# Interface mutations in a nanobody designed against L-threonylcarbamoyladenylate synthase

The target was a bacterial L-threonylcarbamoyladenylate synthase, an enzyme that makes an intermediate used in tRNA modification. The site combined one face of an N-terminal helix with a helix, loop and strand near the C-terminus.

Target sequence: MKSCETSVDLAVEHLRQGHIVAFPTETYYGLAVDPDNQSAVERLFALKNRPVDKPLLLLIENTTQLRNLVSMVPQDFKPLMDKHWPGPLTLVFPALDSVSPKITAGSKTVGVRISPHPIAARLVQKFGKPITATSANLSGKPPAKTALEISTMFVSDIDFILDGGETTAGLCSTIVGLKGSQLIVIRQGEIDIFAA

Starting nanobody sequence: DVQLVESGGGLVQAGGSLRLSCAASGFGYNILYSYWGRQAPGKGREWVSGIRDRGSSTYYADSVKGRFTISRDNAKNTLYLQMNNLKPEDTALYYCARQGILPIANIYWGQGTQVTVSS

Computed backbone of the complex, before any changes:
């Protein structure tokens, strides 16, 4: 019995149960929980030994989902979204008050990306709402590129591995925010927002 | 060589019970979750129930809650599905699956056992 769709369906049910799902993206493997499930988010922070003051990034299916996450779309972000999404570009938006402080880490901002990876995109689509997308690593270690690396690193501390083979990128996503009215590069990945 | 073999299917009248078994062989010892799924003729696949390898965490599809019970016998490396109060809409090919984690992260699937519920 073969089905990528059947594996995605199992992953979606794990997310609905407040479980942690490892999944491939165009950069590295990520760790997903339902961002609206408080205990799942807490488990994810504990799993990674992640400082509570570090926000979690989200994946969305499409830009219509921004209206439930962000208080505004900065004008300078619109060309970046048009040019680079779907793609390995994370944009840090002002967050709606309804976004959990556990996601924003008190910053009142939320980092969002649309992944072009077919499995990541299908997972978000079938789940029907945003998922977390923190890198699949223990703090300070390189992110996982394969399901086996996930298994070795986390053993039984995660709930499901959505195997999509080896990820091919050598860099994390580029993260861009605003300082006042100016675009700032918080983390440089493959996308250079200033290139022609 | 990893194999999952389902058994216990058959023909049963509505309101009856069946117990499905899924015997595993060739596995390493690191299984994360085990599952039962089903596929009715001309319909898509539906996962029915799952159980974590360690602890007692279980979940069920809404269509089977209160009627089906998943369990596992680790000594026999066997997964079970007790199906009570069966309905004609439960007619399907039932298959098991297991999420392995080490040494290979993979999902393993059985071939299935037919359950037919007559009215």
């Amino acid at each position: 019995m073969k089905s990528c769709e059947t594996s995605v369906d199992l992953a979606v049910e794990h997310l609905r149960q407040g479980h942690i799902v490892a999944f491939p993206t165009e950069t590295y493997y990520g760790l997903a929980v339902d961002p609206d499930n408080q205990s799942a988010v807490e488990r994810l922070f504990a799993l990674k030994n992640r400082p509570v003051d570090k926000p979690l990034l989200l994946l969305i299916e499409n830009t219509t989902q921004l209206r439930n996450l962000v208080s505004m779309v900065p004008q300078d972000f619109k060309p970046l979204m048009d040019k680079h999404w779907p793609g390995p570009l994370t944009l840090v938006f002002p967050a709606l008050d309804s976004v959990s402080p556990k996601i924003t880490a008190g910053s009142k901002t939320v980092g969002v990306r649309i992944s072009p990876h077919p499995i990541a995109a299908r997972l978000v689509q079938k789940f029907g709402k945003p998922i977390t997308a923190t890198s699949a690593n223990l703090s300070g270690k390189p992110p996982a590129k394969t399901a086996l690396e996930i298994s070795t690193m986390f053993v039984s501390d995660i709930d499901f591995i959505l195997d999509g083979g080896e990820t091919t990128a050598g860099l994390c996503s580029t993260i861009v925010g605003l300082k006042g009215s100016q675009l700032i590069v918080i983390r440089q990945g493959e996308i250079d927002i200033f290139a022609a | 060589d990893v194999q999952l073999v389902e058994s216990g299917g058959g023909l049963v009248q509505a309101g009856g019970s069946l117990r499905l078994s899924c015997a595993a062989s060739g596995f390493g010892y690191n299984i994360l979750y085990s599952y039962w799924g089903r596929q009715a003729p001309g319909k898509g696949r539906e996962w029915v129930s799952g159980i974590r390898d360690r602890g007692s965490s279980t979940y069920y599809a809404d269509s089977v809650k209160g009627r089906f019970t998943i369990s596992r016998d680790n000594a026999k490396n066997t997964l079970y599905l007790q199906m009570n109060n069966l309905k004609p809409e439960d007619t399907a090919l039932y298959y098991c699956a297991r999420q392995g984690i080490l040494p290979i992260a993979n999902i393993y699937w059985g071939q299935g056992t037919q359950v037919t519920v007559s009215s």

All structures and mutational effects described here came from computation, and none was measured experimentally. Residues are numbered sequentially along each chain, not by an antibody scheme. Each trial introduced one mutation into the current lead, the best design up to that point, beginning with the starting nanobody.

## CDR1 and CDR2 at the target's helix and loop

In trial 1, L32→Q in CDR1 conferred diminished predicted binding relative to the starting design. Binder L32 had rested against S156 and D159 in the target's loop. The glutamine variant could not be placed reliably on the target, so its contacts were unknown. Although both loop residues are polar, the result suggested that a nonpolar side chain covered them better than an amide did.

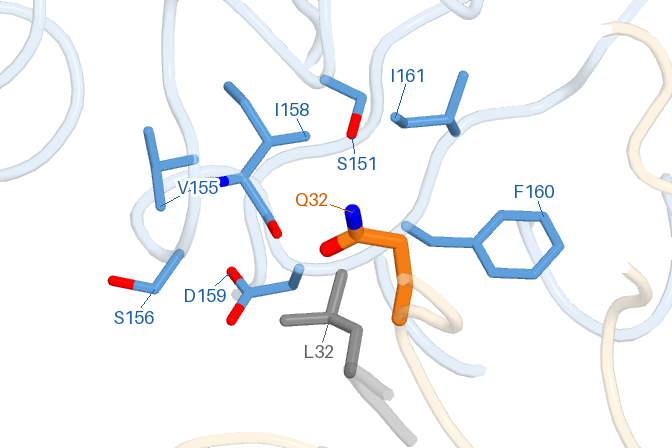
Binder L32→Q, with the old side chain in gray, the new one in orange and target residues, including S156, D159 and F160, in blue. These views use one predicted model apiece and draw its polar contacts as dashes; a bond that most other predictions lack is treated as absent in the text.

In trial 2, modelled binding strength for the CDR2 variant R52→Y seemed lower than for the current lead. Binder R52 had formed a salt bridge with target D159 and a hydrogen bond to the backbone of target S156. No dependable arrangement emerged for the variant. Tyrosine has no positive charge to offer an aspartate, which plausibly accounted for the decline.

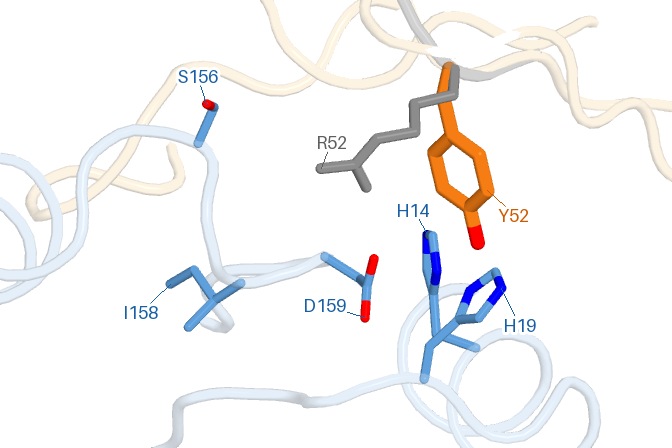
Binder R52→Y, with the variant laid onto the earlier design's pose near target S156, I158 and D159.

In trial 3, introducing Y35→H into CDR1 loosened the nanobody's predicted grip. Binder Y35 had lain against L10 and H14 of the target's helix and hydrogen-bonded to H14. The variant's position on the target was uncertain. Histidine can also form hydrogen bonds, but its shorter, more polar side chain may have failed to reach H14 or to cover L10.

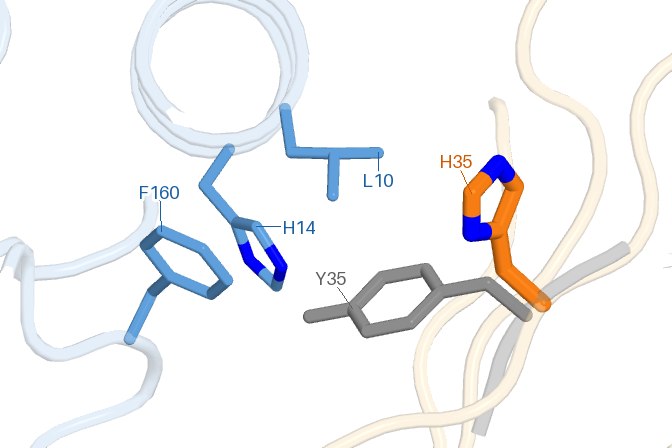
Binder Y35→H beside target L10, H14 and F160.

With L32→S, in trial 4, affinity for the target was expected to decrease. The modelled complex was again too uncertain for contacts to be assigned. Serine is small and polar, and presumably could not replace the surface that leucine had presented to target S156 and D159.

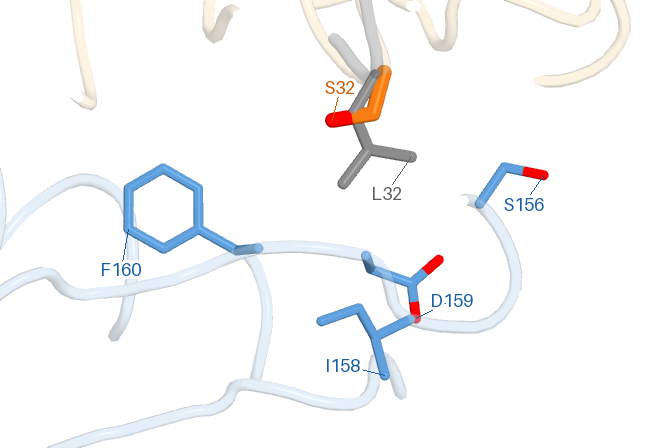
Binder L32→S, with the variant laid onto the earlier design's pose near target S156, D159 and F160.

In trial 5, the computed interaction between the target and the L32→I variant suffered, and no trustworthy binding geometry was obtained. Isoleucine matches leucine in size and nonpolar character but branches closer to the backbone. Taken with the glutamine and serine results, this suggested that the fit against target S156 and D159 depended on leucine's shape as well as its hydrophobicity. The starting design remained the current lead.

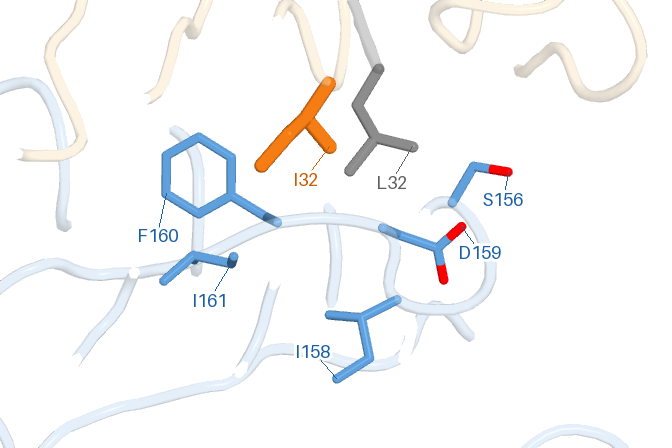
Binder L32→I beside target S156, D159, F160 and I161.

In trial 6, Y33→W in CDR1 conferred improved predicted binding, judged against the current lead. Binder Y33 had contacted target H14 and D159. Tryptophan kept both contacts, extended to target H19 and formed a hydrogen bond to the backbone of D159. The larger indole ring, with its NH donor, appeared better suited to bridging the N-terminal and C-terminal parts of the site. W33 was carried forward.

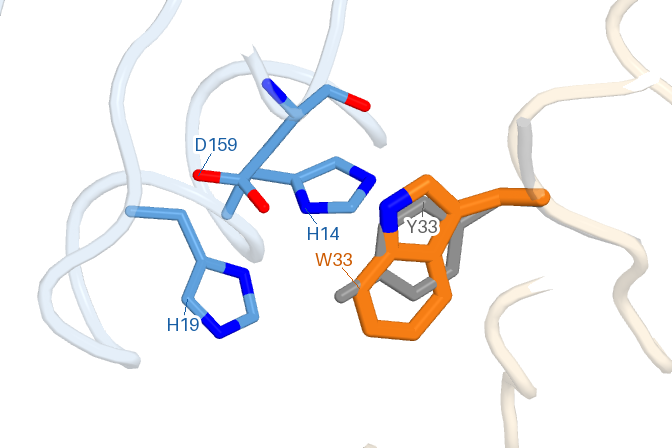
Binder Y33→W beside target H14, H19 and D159.

In trial 7, predicted binding strength for the R52→K variant seemed about level with that of the current lead. Lysine preserved the salt bridge with target D159 and the hydrogen bond to the backbone of target S156. It lacked a further bond that arginine made in this lead to the backbone of target I158, and binder A105 lost contact with target A147. Positive charge thus appeared to matter more than the group carrying it. R52 was retained.

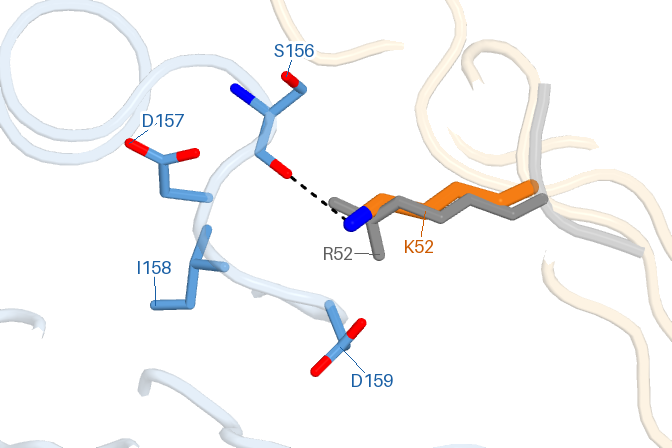
Binder R52→K beside target S156, D157, I158 and D159.

## Side chains along the target's N-terminal helix

In trial 8, grafting the CDR3 mutation I107→L onto the current lead improved its modelled grip on the target. Isoleucine had contacted target F160, whereas leucine lay against target L10. Elsewhere, binder L32 exchanged target S156 for F160 and I161, and binder W33 gained another hydrogen bond to target D159. Binder I101 lost its backbone hydrogen bond to target S151 and its contact with target V155.

The altered branching may have let the nanobody settle differently against the helix, although these mixed gains and losses did not single out a cause. L107 was carried forward with W33.

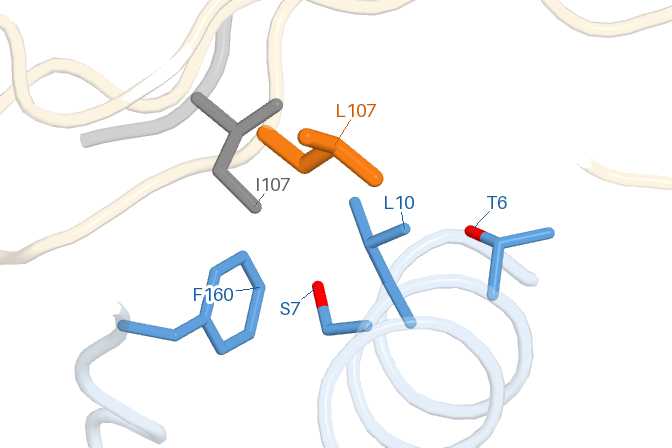
Binder I107→L beside target T6, S7, L10 and F160.

With Y59→L in CDR2, in trial 9, affinity was predicted to increase greatly. Binder Y59 had rested on target E13 and Q17, and leucine kept both while adding target H14. The nanobody's framework also engaged the helix further, as the backbone of R45 hydrogen-bonded to target T6 and binder W47 reached target E13. Binder L32 returned from target F160 and I161 to S156, and the additional hydrogen bond from binder W33 disappeared.

A compact nonpolar side chain probably fitted among the helix side chains better than tyrosine had, allowing the adjacent framework to seat more closely. The current lead now carried W33, L59 and L107.

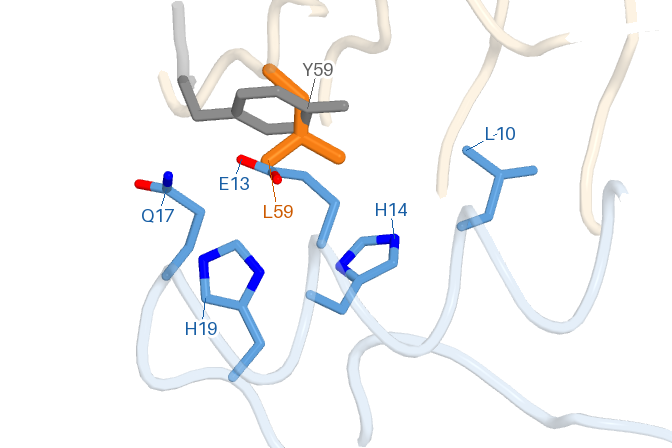
Binder Y59→L beside target E13, H14 and Q17.

In trial 10, R52→Y was tested in this new background, and the predicted interaction suffered. Tyrosine made no persistent contact with the target, so both the salt bridge to target D159 and the hydrogen bond to the target S156 backbone were lost. Binder Q99 gained contacts with target F160 and I161, including a hydrogen bond to the I161 backbone, but these evidently did not compensate. Alongside the tolerance of lysine, the result supported a preference for positive charge at binder position 52.

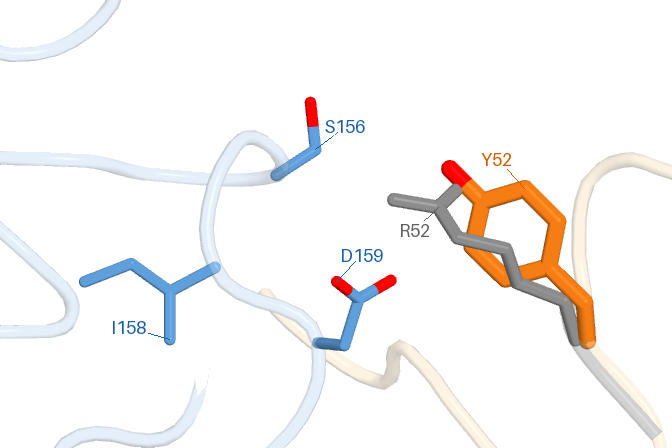
Binder R52→Y beside target S156, I158 and D159.

In trial 11, L59→W conferred diminished computed binding compared with the current lead. Tryptophan still contacted target E13 and Q17 but exchanged H14 for L10. Binder R45 lost its hydrogen bond to target T6, binder W47 left target E13, and binder I101 left target S156. Other contacts formed, among them a hydrogen bond from W47 to the T6 backbone. Like tyrosine before it, the bulky ring may have prevented the close seating that leucine allowed.

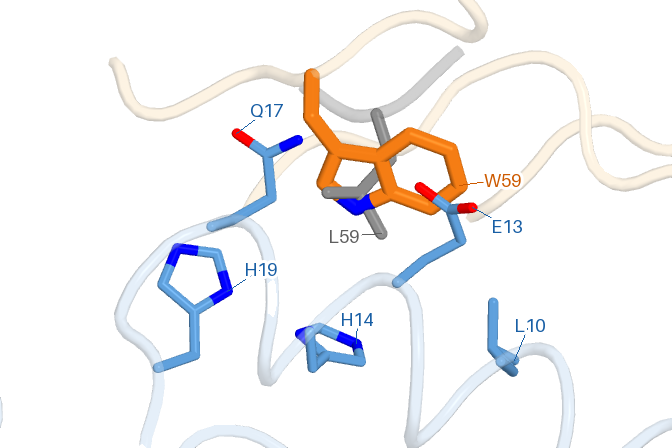
Binder L59→W beside target L10, E13, H14 and Q17.

In trial 12, modelled binding strength for the L59→A variant seemed far lower than for the current lead. Alanine reached only target Q17, giving up E13 and H14. Despite some gains in CDR1, binder W47 lost target D9 and L10, the hydrogen bond from binder R45 disappeared, and binder R52 came near the like charge of target R43. With alanine apparently too small and the aromatic residues too bulky, binder position 59 seemed to favor intermediate size. L59 was retained.

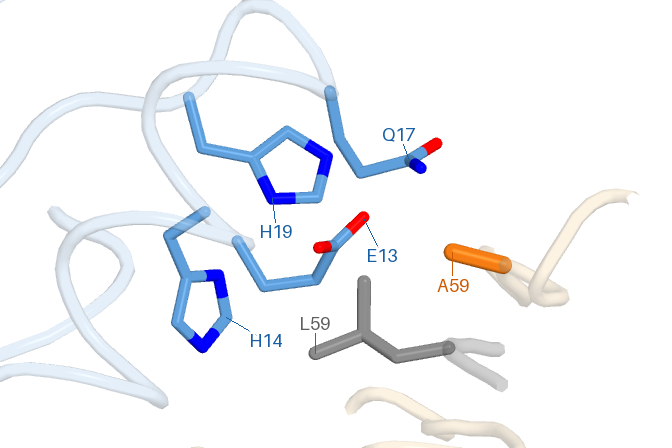
Binder L59→A beside target E13, H14, Q17 and H19.

In trial 13, introducing Y35→F greatly loosened the current lead's predicted grip. Phenylalanine kept the ring contacts that tyrosine made in this lead with target L10 and F160, but it could not hydrogen-bond to target H14. Because the mutation removed only a hydroxyl group, it pointed to that bond as a major contributor. The earlier histidine result was consistent with a need for a polar group held at tyrosine's full reach, and Y35 stayed in place.

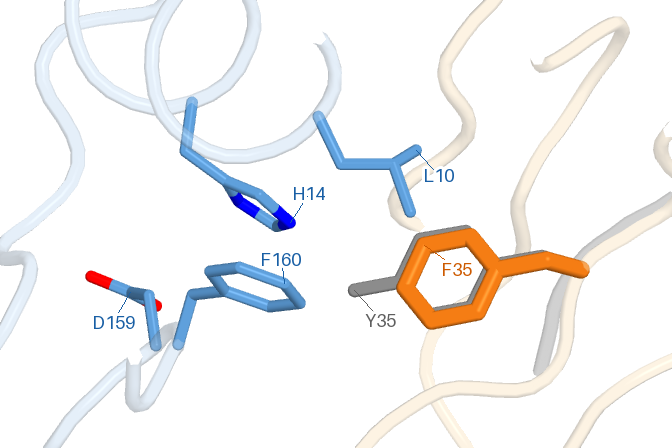
Binder Y35→F beside target L10, H14, D159 and F160.

## CDR3 at the target's C-terminal helix and strand

With L102→G, in trial 14, affinity was expected to stay about the same. Binder L102 had rested on target S151, whereas glycine only grazed target L148. Binder I101 lost its backbone hydrogen bond to S151, while binder Q99 gained contact with target F160 and a hydrogen bond to the backbone of target I161. Either the leucine contributed little or these changes offset each other. The mutation was not carried forward.

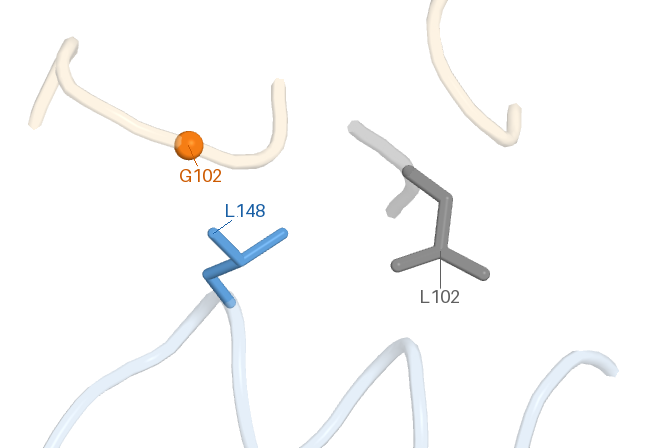
Binder L102→G near target L148, with the old binder laid onto the new pose.

In trial 15, the computed interaction between the target and the I101→Y variant was essentially unaffected. Tyrosine maintained contact with target V155 and S156 but lost both the packing against target S151 and the backbone hydrogen bond to it. Binder W33 gained a hydrogen bond to target D159. The position apparently had room for a larger ring, and the S151 bond seemed dispensable. The current lead kept I101.

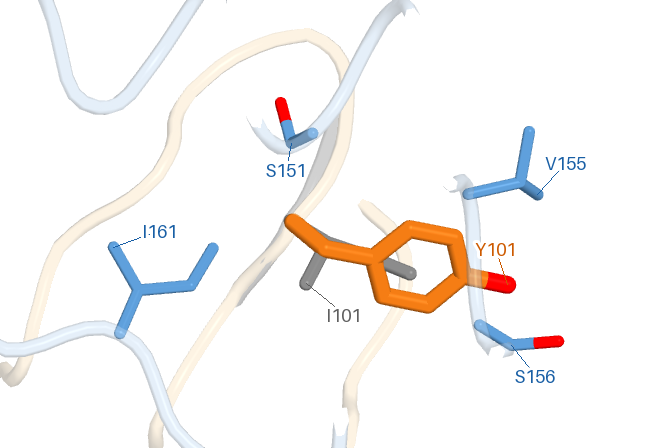
Binder I101→Y beside target S151, V155, S156 and I161.

In trial 16, P103→W conferred diminished predicted binding, judged against the current lead. Proline had only brushed target L148, and tryptophan found no stable partner. Binder L102 lost target S151, although binder Q99 again engaged target F160 and I161. Direct contacts explained little here. Proline restricts the backbone and may have helped to hold CDR3 in a favorable shape. It was retained.

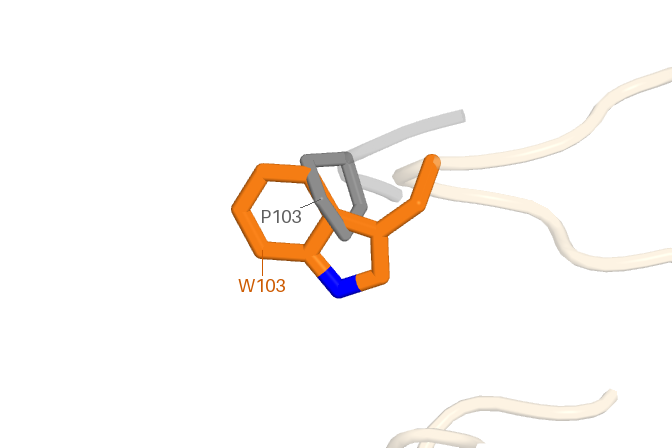
Binder P103→W, with no target residue close enough to be drawn.

In trial 17, predicted binding strength for the L102→R variant seemed level with that of the current lead. Leucine's packing against target S151 gave way to marginal contact between arginine and target L148 and S151. That residues as different as glycine and arginine were both tolerated suggested a peripheral side chain with little role in the interface. The current lead was unchanged.

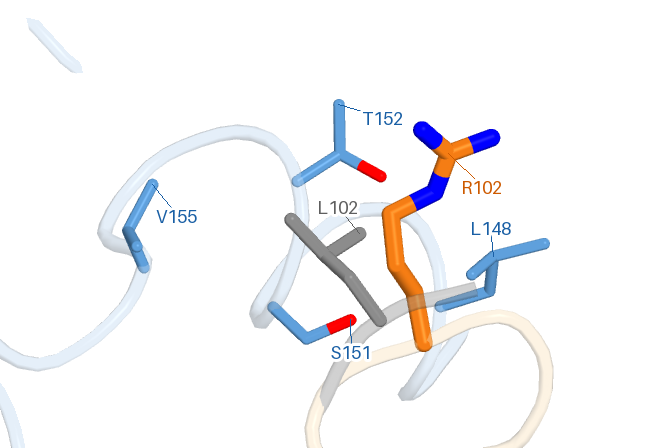
Binder L102→R beside target L148, S151, T152 and V155.

In trial 18, grafting L107→Y onto the current lead greatly loosened its modelled grip. In this lead, binder L107 made only light contact with target S7, L10 and F160. Tyrosine lay against F160, and binder Q99 engaged target F160 and I161, but binder framework residue W109 lost target T6. The larger ring may have wedged that edge of the nanobody away from the helix, so light contact did not necessarily mean spare room. The mutation was not kept.

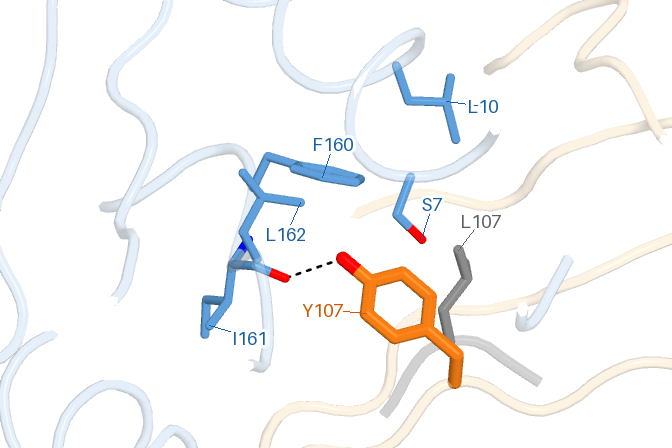
Binder L107→Y beside target S7, L10, F160 and I161.

## The interface as a whole

The best design of the series was that of trial 9, which combined Y33→W, Y59→L and I107→L. It was predicted to bind far better than the starting nanobody, and its interface was modelled with confidence.

Sequence of the best design: DVQLVESGGGLVQAGGSLRLSCAASGFGYNILWSYWGRQAPGKGREWVSGIRDRGSSTLYADSVKGRFTISRDNAKNTLYLQMNNLKPEDTALYYCARQGILPIANLYWGQGTQVTVSS

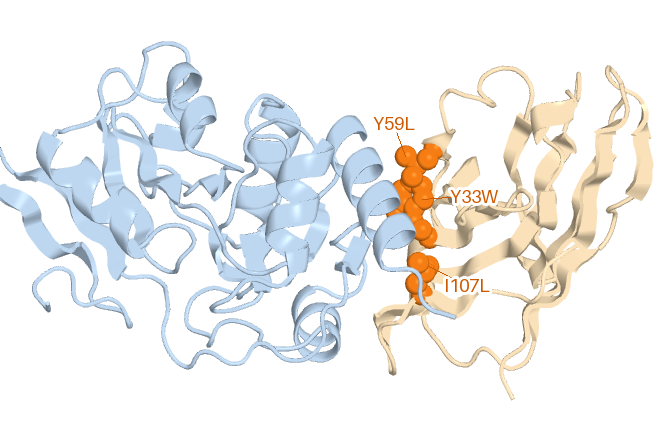
The whole final complex, with the target in pale blue, the binder in pale orange and the side chains that differ from the start as orange spheres.

The predictions favored a binder that held the target's N-terminal helix and its S156–D159 loop together. At the loop, they favored leucine at binder position 32 and a positive charge, arginine or lysine, at 52 opposite target D159. Tryptophan at binder position 33 linked that aspartate to target H14 and H19. Along the helix, they favored tyrosine at binder position 35 for its hydrogen bond to H14, and leucine at 59 and 107, with support from framework residues R45, W47 and W109. Binder positions 101 and 102 accepted the substitutions tried without predicted benefit.

The binder changes that the predictions argued against were polar or β-branched residues at 32, loss of the charge at 52, aromatic bulk at 59 and tryptophan in place of P103. The largest predicted penalties all arose along the target's N-terminal helix, from removing the hydroxyl at binder position 35, trimming 59 to alanine or enlarging 107 to tyrosine.